Changing a minibinder against a Carnobacterium diguanylate cyclase domain-containing protein

A helical phenylalanine, next to an arginine, marked the binding site on this diguanylate cyclase domain-containing protein from Carnobacterium maltaromaticum. A 64-residue minibinder met the site with its second and third helices. All structures and binding outcomes here were computed, not measured.

Target sequence: IIRGVRRCPSLVINSGNSGYKEDAQVFMSTSRRFNLPVTMVVIQVKHWNELQRMLSEDQISAVIGRVTSTMKQAIRDNDILYVLERENLTWGLLLFTDQAGARVVTERIKEFFEESISDFSAKNQVQIEIKSGAAEYVQETIKSPYDFVEAAIKELEYDV

Starting binder: MDFEEEFKDFSPEEVAEILSGMSEEVQEFMKSGVIKSPEDLESLLRRLVRIYAKTFKILKERNQ

Computed backbone of the complex, before any changes:
């Protein structure tokens, strides 16, 4: 498990990361069975490669910890925060809501992160921001957990 | 343990319906081959309990 997070060598991400495919499948199934909206949310740090060149390993670990703790603070206790197996470090959420409701959650995450990171940013003279993407499950176009994640990832490019 | 906490607000009839849906999901996961050990099954059941409890809370609130 630890060796599977190659893009973050100094940080071990323990929260639910190996089960996102199974959970996504269940969310998609319950969406179809019960006609409930489901939205995938993904979070990444803006300009991550540039930050990795500018910051020490300890500082990078601190940023990762702040994103993780912020997301846990912004979601319910029984929600699961995932780390996705992708080229760039990506956090994920599965929510029983439509895209508008997911936007409320992502806005809260961004607000909490801004508050959480402000002392770090001031001390280290660096601006650190997160971006988000959200895709509502659509049975006709999203056929697998992979398709669902890719749809949410595609939405990241619209977060300036 | 997770059963009691997750299902505390549901009637026996509602729990039976939840368990029926969960049984269908387990069958699908067994067919896929992702369940290779008792630990895998326990992990799946814990996640199904949580997800189905959430699903039925939402349905109960939206179905008057």
């Amino acid at each position: 498990i630890i060796r599977g997070v190659r893009r973050c060598p100094s940080l071990v991400i323990n929260s639910g990361n190996s089960g996102y495919k199974e959970d996504a499948q269940v969310f998609m199934s319950t969406s179809r069975r019960f006609n409930l909206p489901v939205t995938m949310v993904v979070i990444q740090v803006k300009h991550w490669n540039e930050l990795q060149r500018m910051l020490s390993e300890d500082q990078i670990s601190a940023v990762i910890g702040r994103v993780t703790s912020t997301m846990k603070q912004a979601i319910r206790d029984n929600d699961i925060l995932y780390v996705l197996e992708r080229e760039n470090l990506t956090w994920g959420l599965l929510l029983f809501t439509d895209q508008a409701g997911a936007r409320v959650v992502t806005e809260r995450i961004k607000e909490f992160f801004e508050e959480s990171i402000s002392d770090f940013s001031a001390k280290n003279q660096v601006q650190i921001e997160i971006k988000s993407g959200a895709a509502e499950y659509v049975q006709e176009t999203i056929k697998s957990p992979y398709d669902f994640v890719e749809a949410a990832i595609k939405e990241l490019e619209y977060d300036v | 343990m997770d059963f009691e906490e997750e299902f505390k607000d549901f009637s026996p009839e509602e729990v039976a319906e939840i368990l029926s849906g969960m049984s269908e999901e387990v069958q699908e996961f067994m067919k896929s081959g992702v369940i290779k050990s008792p630990e895998d099954l326990e992990s799946l059941l814990r996640r199904l309990v949580r997800i189905y409890a959430k699903t039925f809370k939402i349905l109960k609130e939206r179905n008057q």

Each mutant was made from, and compared with, the best design so far, called the template.

1. The change p.Thr55Ala shortened a third-helix residue that touched target Phe34. It seemed from the prediction that this variant bound more strongly than the starting design, and it became the template. Ala55 rested against target Phe96 instead. A small, helix-favoring side chain without a hydroxyl probably suited these aromatic surroundings.

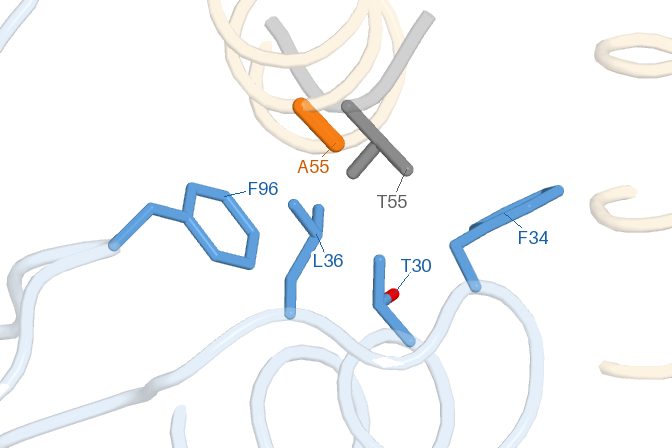
The change p.Thr55Ala, with the old side chain gray, the new one orange, and target Thr30, Phe34, Leu36 and Phe96 blue. In every panel, a dashed line is a polar contact in that particular model; some don't hold up in repeat predictions, and the text doesn't count them.

2. This mutant combined p.Glu24Gly, p.Val34Ala, p.Tyr52Leu and p.Phe56Lys. Binder Glu24 had paired with target Arg33, and loop residue Val34 had grazed target Glu22. Binder Tyr52 and Phe56 had met target Phe34, with the tyrosine also touching target Val26 and hydrogen-bonding to Arg33. With these changes, the binder was predicted to bind far less avidly. Ala34 still grazed Glu22, Leu52 only brushed target Thr30, and Gly24 and Lys56 had no lasting partners. Losing aromatic packing and the bonds to Arg33 may have been jointly responsible.

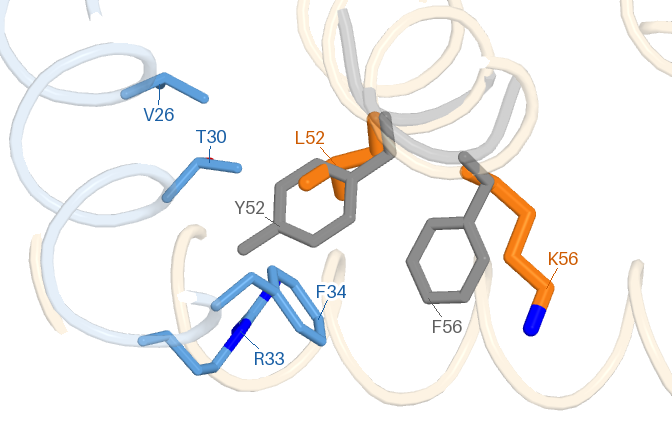
The changes p.Tyr52Leu and p.Phe56Lys beside target Val26, Thr30, Arg33 and Phe34.

3. Next came p.Glu25Arg, p.Phe29Trp, p.Ala55Lys and p.Leu59Ile. On the binder's second helix, Glu25 had hydrogen-bonded to target Ser29, and Phe29 had covered target Glu22, Gln25 and Val26. On the third, Ala55 had touched target Phe96, and Leu59 target Phe34 and Leu36. A quick computed pass suggested that the set hurt binding greatly. No reliable bound arrangement emerged. Lysine may have crowded the alanine's space, but no change was isolated.

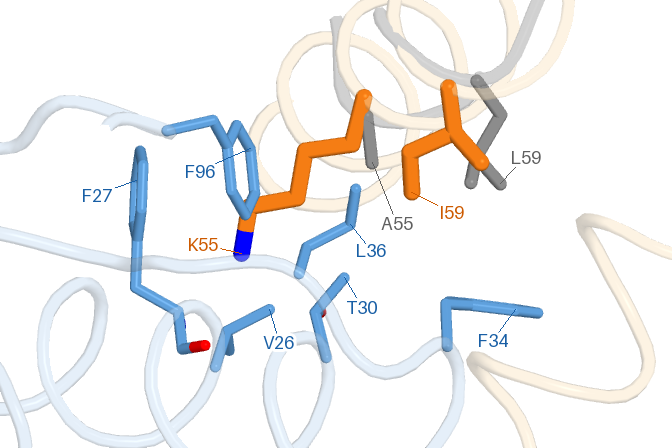
The changes p.Ala55Lys and p.Leu59Ile, laid onto the earlier design's pose, near target Phe34, Leu36 and Phe96.

4. The change p.Ile51Leu reshaped a third-helix side chain nestled among target Asp23, Val26, Phe27 and Phe96. As modelled, this variant seemed to bind far less strongly than the template. Leu51 lost Phe96 while keeping the other partners, and binder Phe29 lost target Gln25. Since both isomers are hydrophobic, the position of the branch probably mattered.

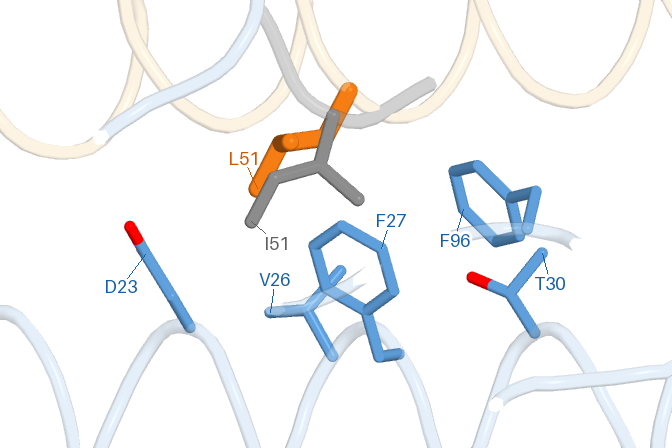
The change p.Ile51Leu among target Asp23, Val26, Phe27 and Phe96.

5. The change p.Arg47Asn replaced a third-helix arginine that touched target Gly19 and formed a salt bridge with target Asp23. With it, the binder was expected to bind less avidly. Asn47 hydrogen-bonded to target Ser18 and Asp23, but these neutral bonds apparently did not make up for the charge pair.

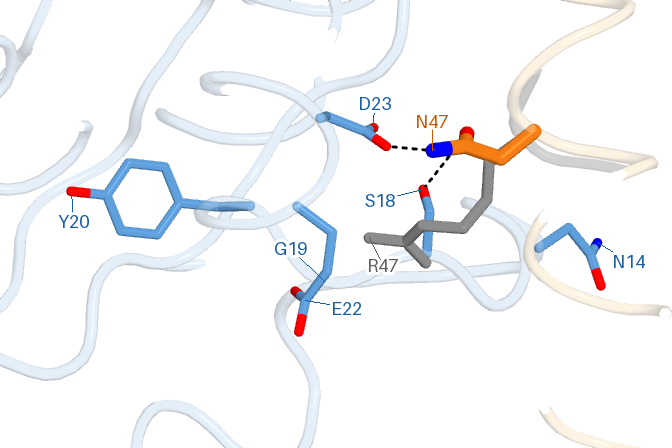
The change p.Arg47Asn near target Ser18, Gly19 and Asp23.

6. The change p.Phe29Leu removed the second-helix ring lying across target Glu22, Gln25 and Val26. At a glance, the prediction was that it hurt binding. Leu29 kept only Gln25, while binder Tyr52 lost target Val26 and binder Arg62 lost target Leu36. A new salt bridge from binder Glu28 to target Arg33 apparently could not replace the ring's broad coverage.

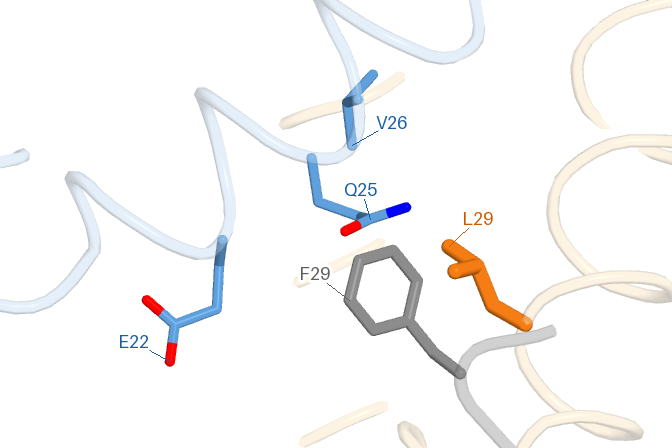
The change p.Phe29Leu beside target Glu22, Gln25 and Val26.

7. The change p.Lys54Ser shortened a third-helix lysine that lay against target Asn78 and Phe96, hydrogen-bonded to the Asn78 backbone and paired with target Asp79. The variant seemed, by computation, to bind about as strongly as the template, and was not kept. Ser54 retained only Phe96, while binder Glu25 gained target Val26. The lysine's polar bonds may have barely repaid the cost of ordering it and displacing water.

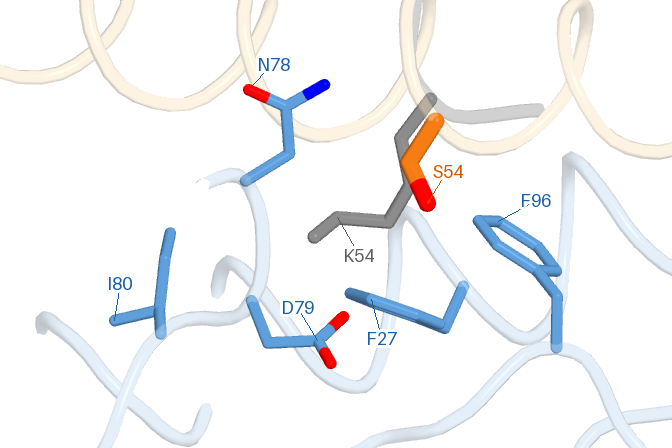
The change p.Lys54Ser near target Asn78, Asp79 and Phe96.

8. This mutant carried p.Glu25Gln, p.Ile51Lys, p.Ile58Asp and p.Leu59Phe. Binder Glu25 had bonded to target Ser29, and Ile51 had sat among target Asp23, Val26, Phe27 and Phe96. Farther along the third helix, Ile58 had skimmed target Leu36, Arg76 and Phe96, and Leu59 had met target Phe34 and Leu36. With these changes, predicted binding was far less avid. The binder could not be placed with confidence, plausibly because new charges faced a nonpolar surface.

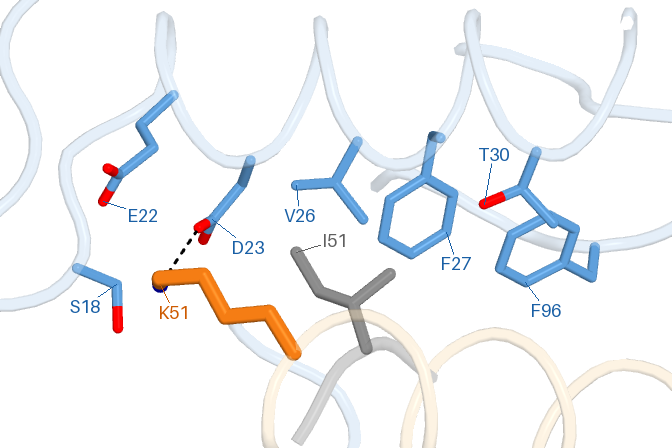
The change p.Ile51Lys with target Asp23, Val26, Phe27 and Phe96.

9. The changes p.Glu24Arg, p.Glu25Lys, p.Arg47Glu and p.Glu61Leu came together. The old residues had, respectively, paired with target Arg33, bonded to target Ser29, paired with target Asp23 and brushed target Arg76. A quick computed verdict was that the set hurt binding severely. No dependable pose was found. Turning salt bridges into like-charge pairs was a likely cause, although the individual effects could not be separated.

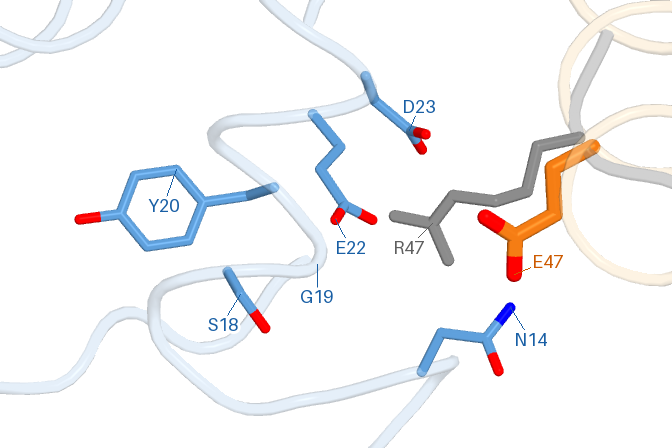
The change p.Arg47Glu, laid onto the earlier design's pose, near target Gly19, Glu22 and Asp23.

10. The change p.Glu25Asp shortened the second-helix acid that hydrogen-bonded to target Ser29. It seemed that the modelled variant bound about as strongly as the template, which stayed in place. Asp25 kept that bond and added a salt bridge to target Arg33, perhaps worth little because binder Glu24 already paired with that arginine.

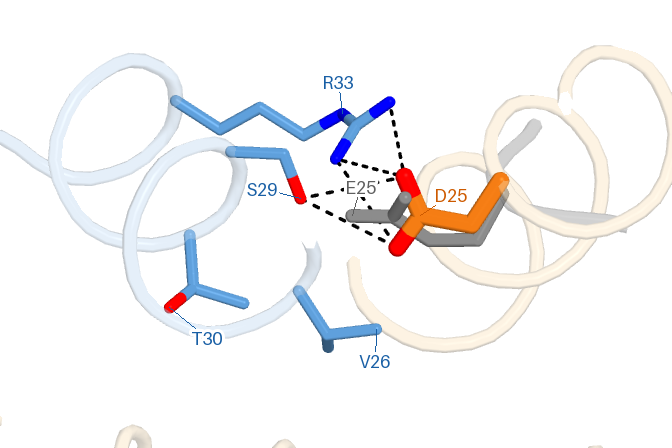
The change p.Glu25Asp beside target Ser29 and Arg33.

11. Near the end of the third helix, p.Arg62Ile replaced a residue that hydrogen-bonded to the backbone of target Asn35 and leaned on target Leu36. With this change, the binder was predicted to bind less avidly. Ile62 only grazed Leu36, probably lacking the reach and hydrogen-bond donors to engage this target loop.

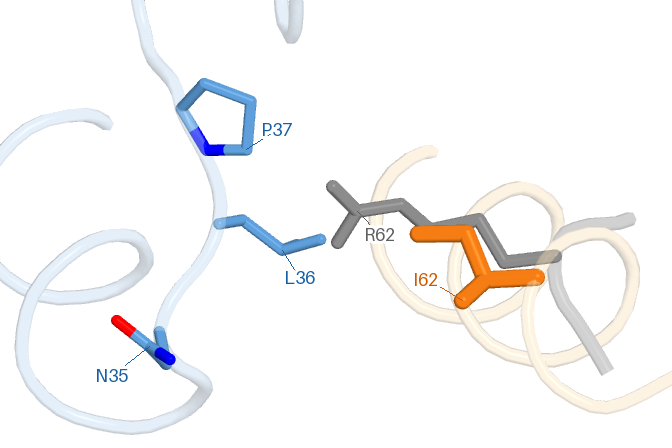
The change p.Arg62Ile near target Asn35, Leu36 and Pro37.

12. This mutant joined p.Val34Met, p.Arg50Phe, p.Glu61Val and p.Arg62Tyr. Binder Val34 and Glu61 had brushed target Glu22 and Arg76, respectively; Arg50 had touched target Ile80, and Arg62 target Asn35 and Leu36. On a quick reading of the prediction, the set hurt binding. Met34 met Glu22, Phe50 met target Asn78 and Ile80, Tyr62 kept Leu36, and Val61 had no stable partner. Binder Ser20 gained a hydrogen bond to target Arg33. Losing the Asn35 bond, and the contact of binder Tyr52 with target Val26, may have outweighed the gains.

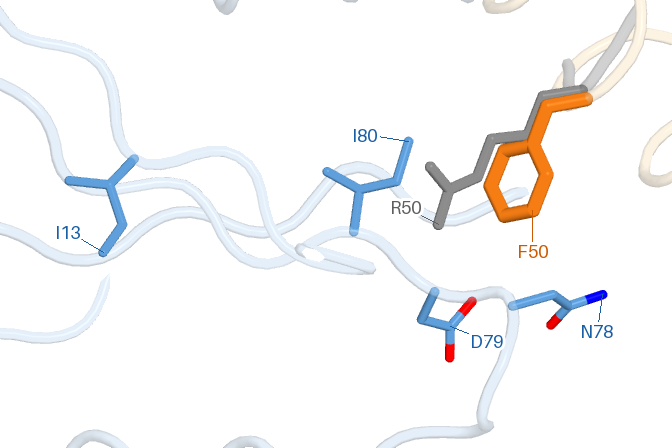
The change p.Arg50Phe beside target Asn78, Asp79 and Ile80.

13. The change p.Ile51His put an imidazole in place of the isoleucine that touched target Asp23, Val26, Phe27 and Phe96. In the prediction, this variant seemed to bind far less strongly than the template. Its placement on the target was uncertain. A flat, polar ring probably fitted poorly in a space where even leucine had been a poor substitute.

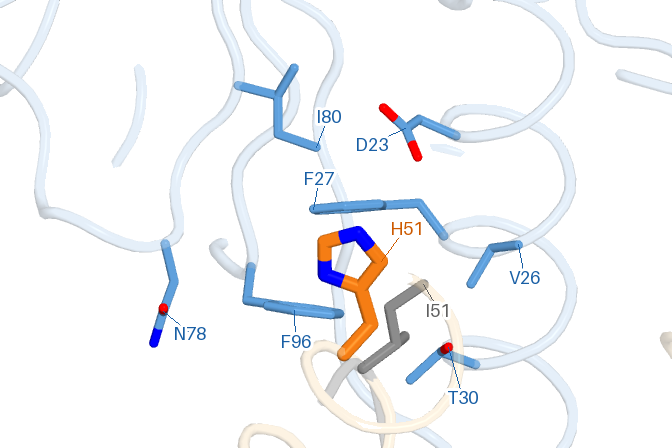
The change p.Ile51His among target Asp23, Val26, Phe27 and Phe96.

14. The change p.Phe56Met exchanged a third-helix ring that rested on target Phe34 for a flexible thioether. With it, the binder was expected to bind more avidly, and this mutant became the template. Met56 kept Phe34, which binder Ala55 now also touched. Binder Ser20 hydrogen-bonded to target Arg33, and binder Glu25 reached target Val26. A pliable but still nonpolar side chain may have let the helices settle more snugly.

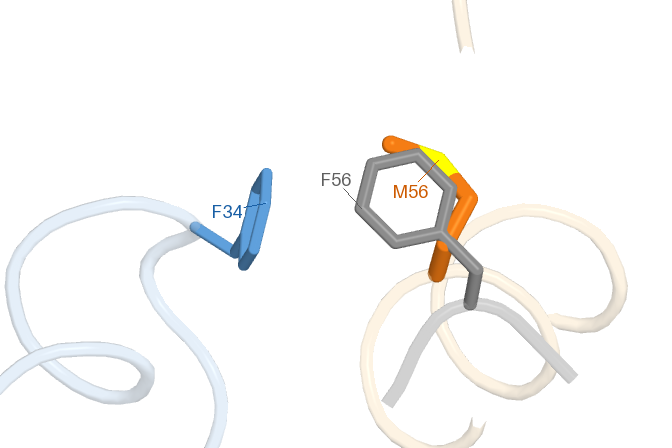
The change p.Phe56Met against target Phe34.

15. This mutant combined p.Glu25Asp, p.Val26Leu, p.Leu48Thr and p.Arg62Leu. Binder Glu25 had met target Val26 and Ser29, while the binder's own Val26 had no regular target partner. Third-helix Leu48 had touched target Val26, and Arg62 target Asn35 and Leu36. A quick computed pass suggested that the set helped binding, and it became the template. Asp25 added a hydrogen bond to target Gln25, Thr48 kept target Val26, Leu26 stayed unengaged and Leu62 merely skimmed Leu36. Binder Val34 and Leu44 settled against target Glu22, and Arg47 against target Asp23, while binder Ser20 and Arg50 lost their contacts. Closer seating along the target helix may explain the gain, but no single change could be credited, and p.Glu25Asp alone had earlier seemed neutral.

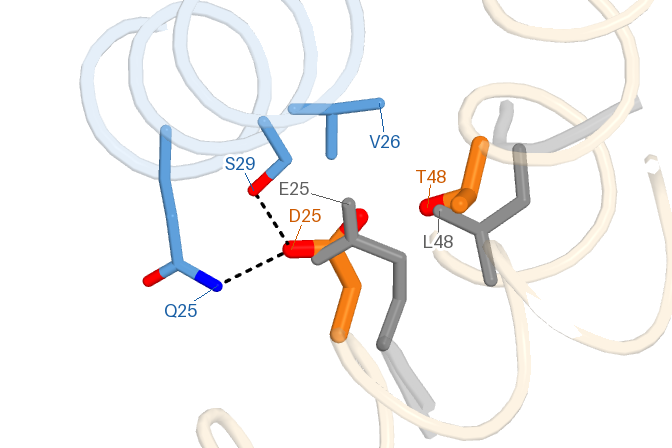
The changes p.Glu25Asp and p.Leu48Thr near target Gln25, Val26 and Ser29.

16. The change p.Leu44Ile altered a third-helix residue touching target Glu22. The modelled variant seemed to bind about as strongly as the template, and was not kept. Ile44 made no persistent contact, and binder Lys54 lost its packing with target Asn78, suggesting that these contacts contributed little.

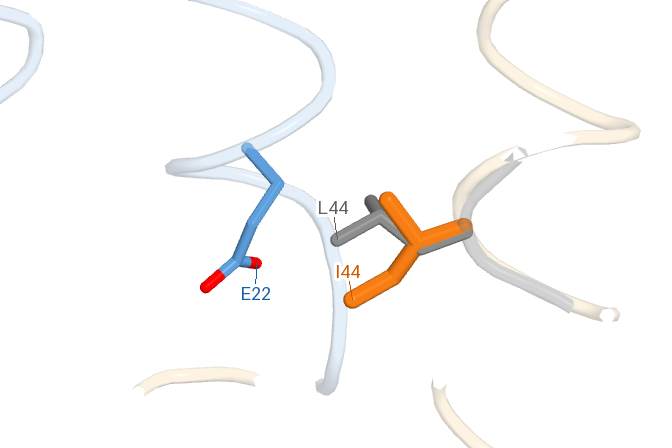
The change p.Leu44Ile beside target Glu22.

The best design overall was mutant 15, carrying p.Glu25Asp, p.Val26Leu, p.Leu48Thr, p.Thr55Ala, p.Phe56Met and p.Arg62Leu. It was predicted to bind far better than the starting design, with a confidently modelled interface.

Final binder: MDFEEEFKDFSPEEVAEILSGMSEDLQEFMKSGVIKSPEDLESLLRRTVRIYAKAMKILKELNQ

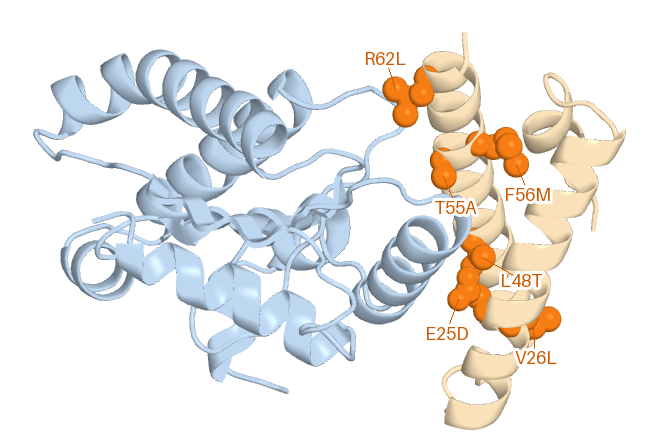
The whole final complex, with the target pale blue, the binder pale orange and side chains that differ from the start as orange spheres.

For this target, the predictions favored a largely nonpolar third-helix face over target Val26, Phe27, Phe34 and Phe96. On the binder, that meant isoleucine at 51, a small alanine at 55 and a flexible methionine at 56, supported by the ring of Phe29. Binder Tyr52, Ile58 and Leu59 completed the face, though none was changed alone. Around it, the predictions favored binder Arg47 opposite target Asp23 and, less certainly, acids at 24 and 25 facing target Arg33 and Ser29. Binder positions 44 and 54 tolerated the changes tried, whereas Arg62 was replaced without a net loss in only one combination. The predictions argued against leucine or histidine at 51, leucine at 29, asparagine at 47, and combinations that put charges into the nonpolar face or reversed those around it.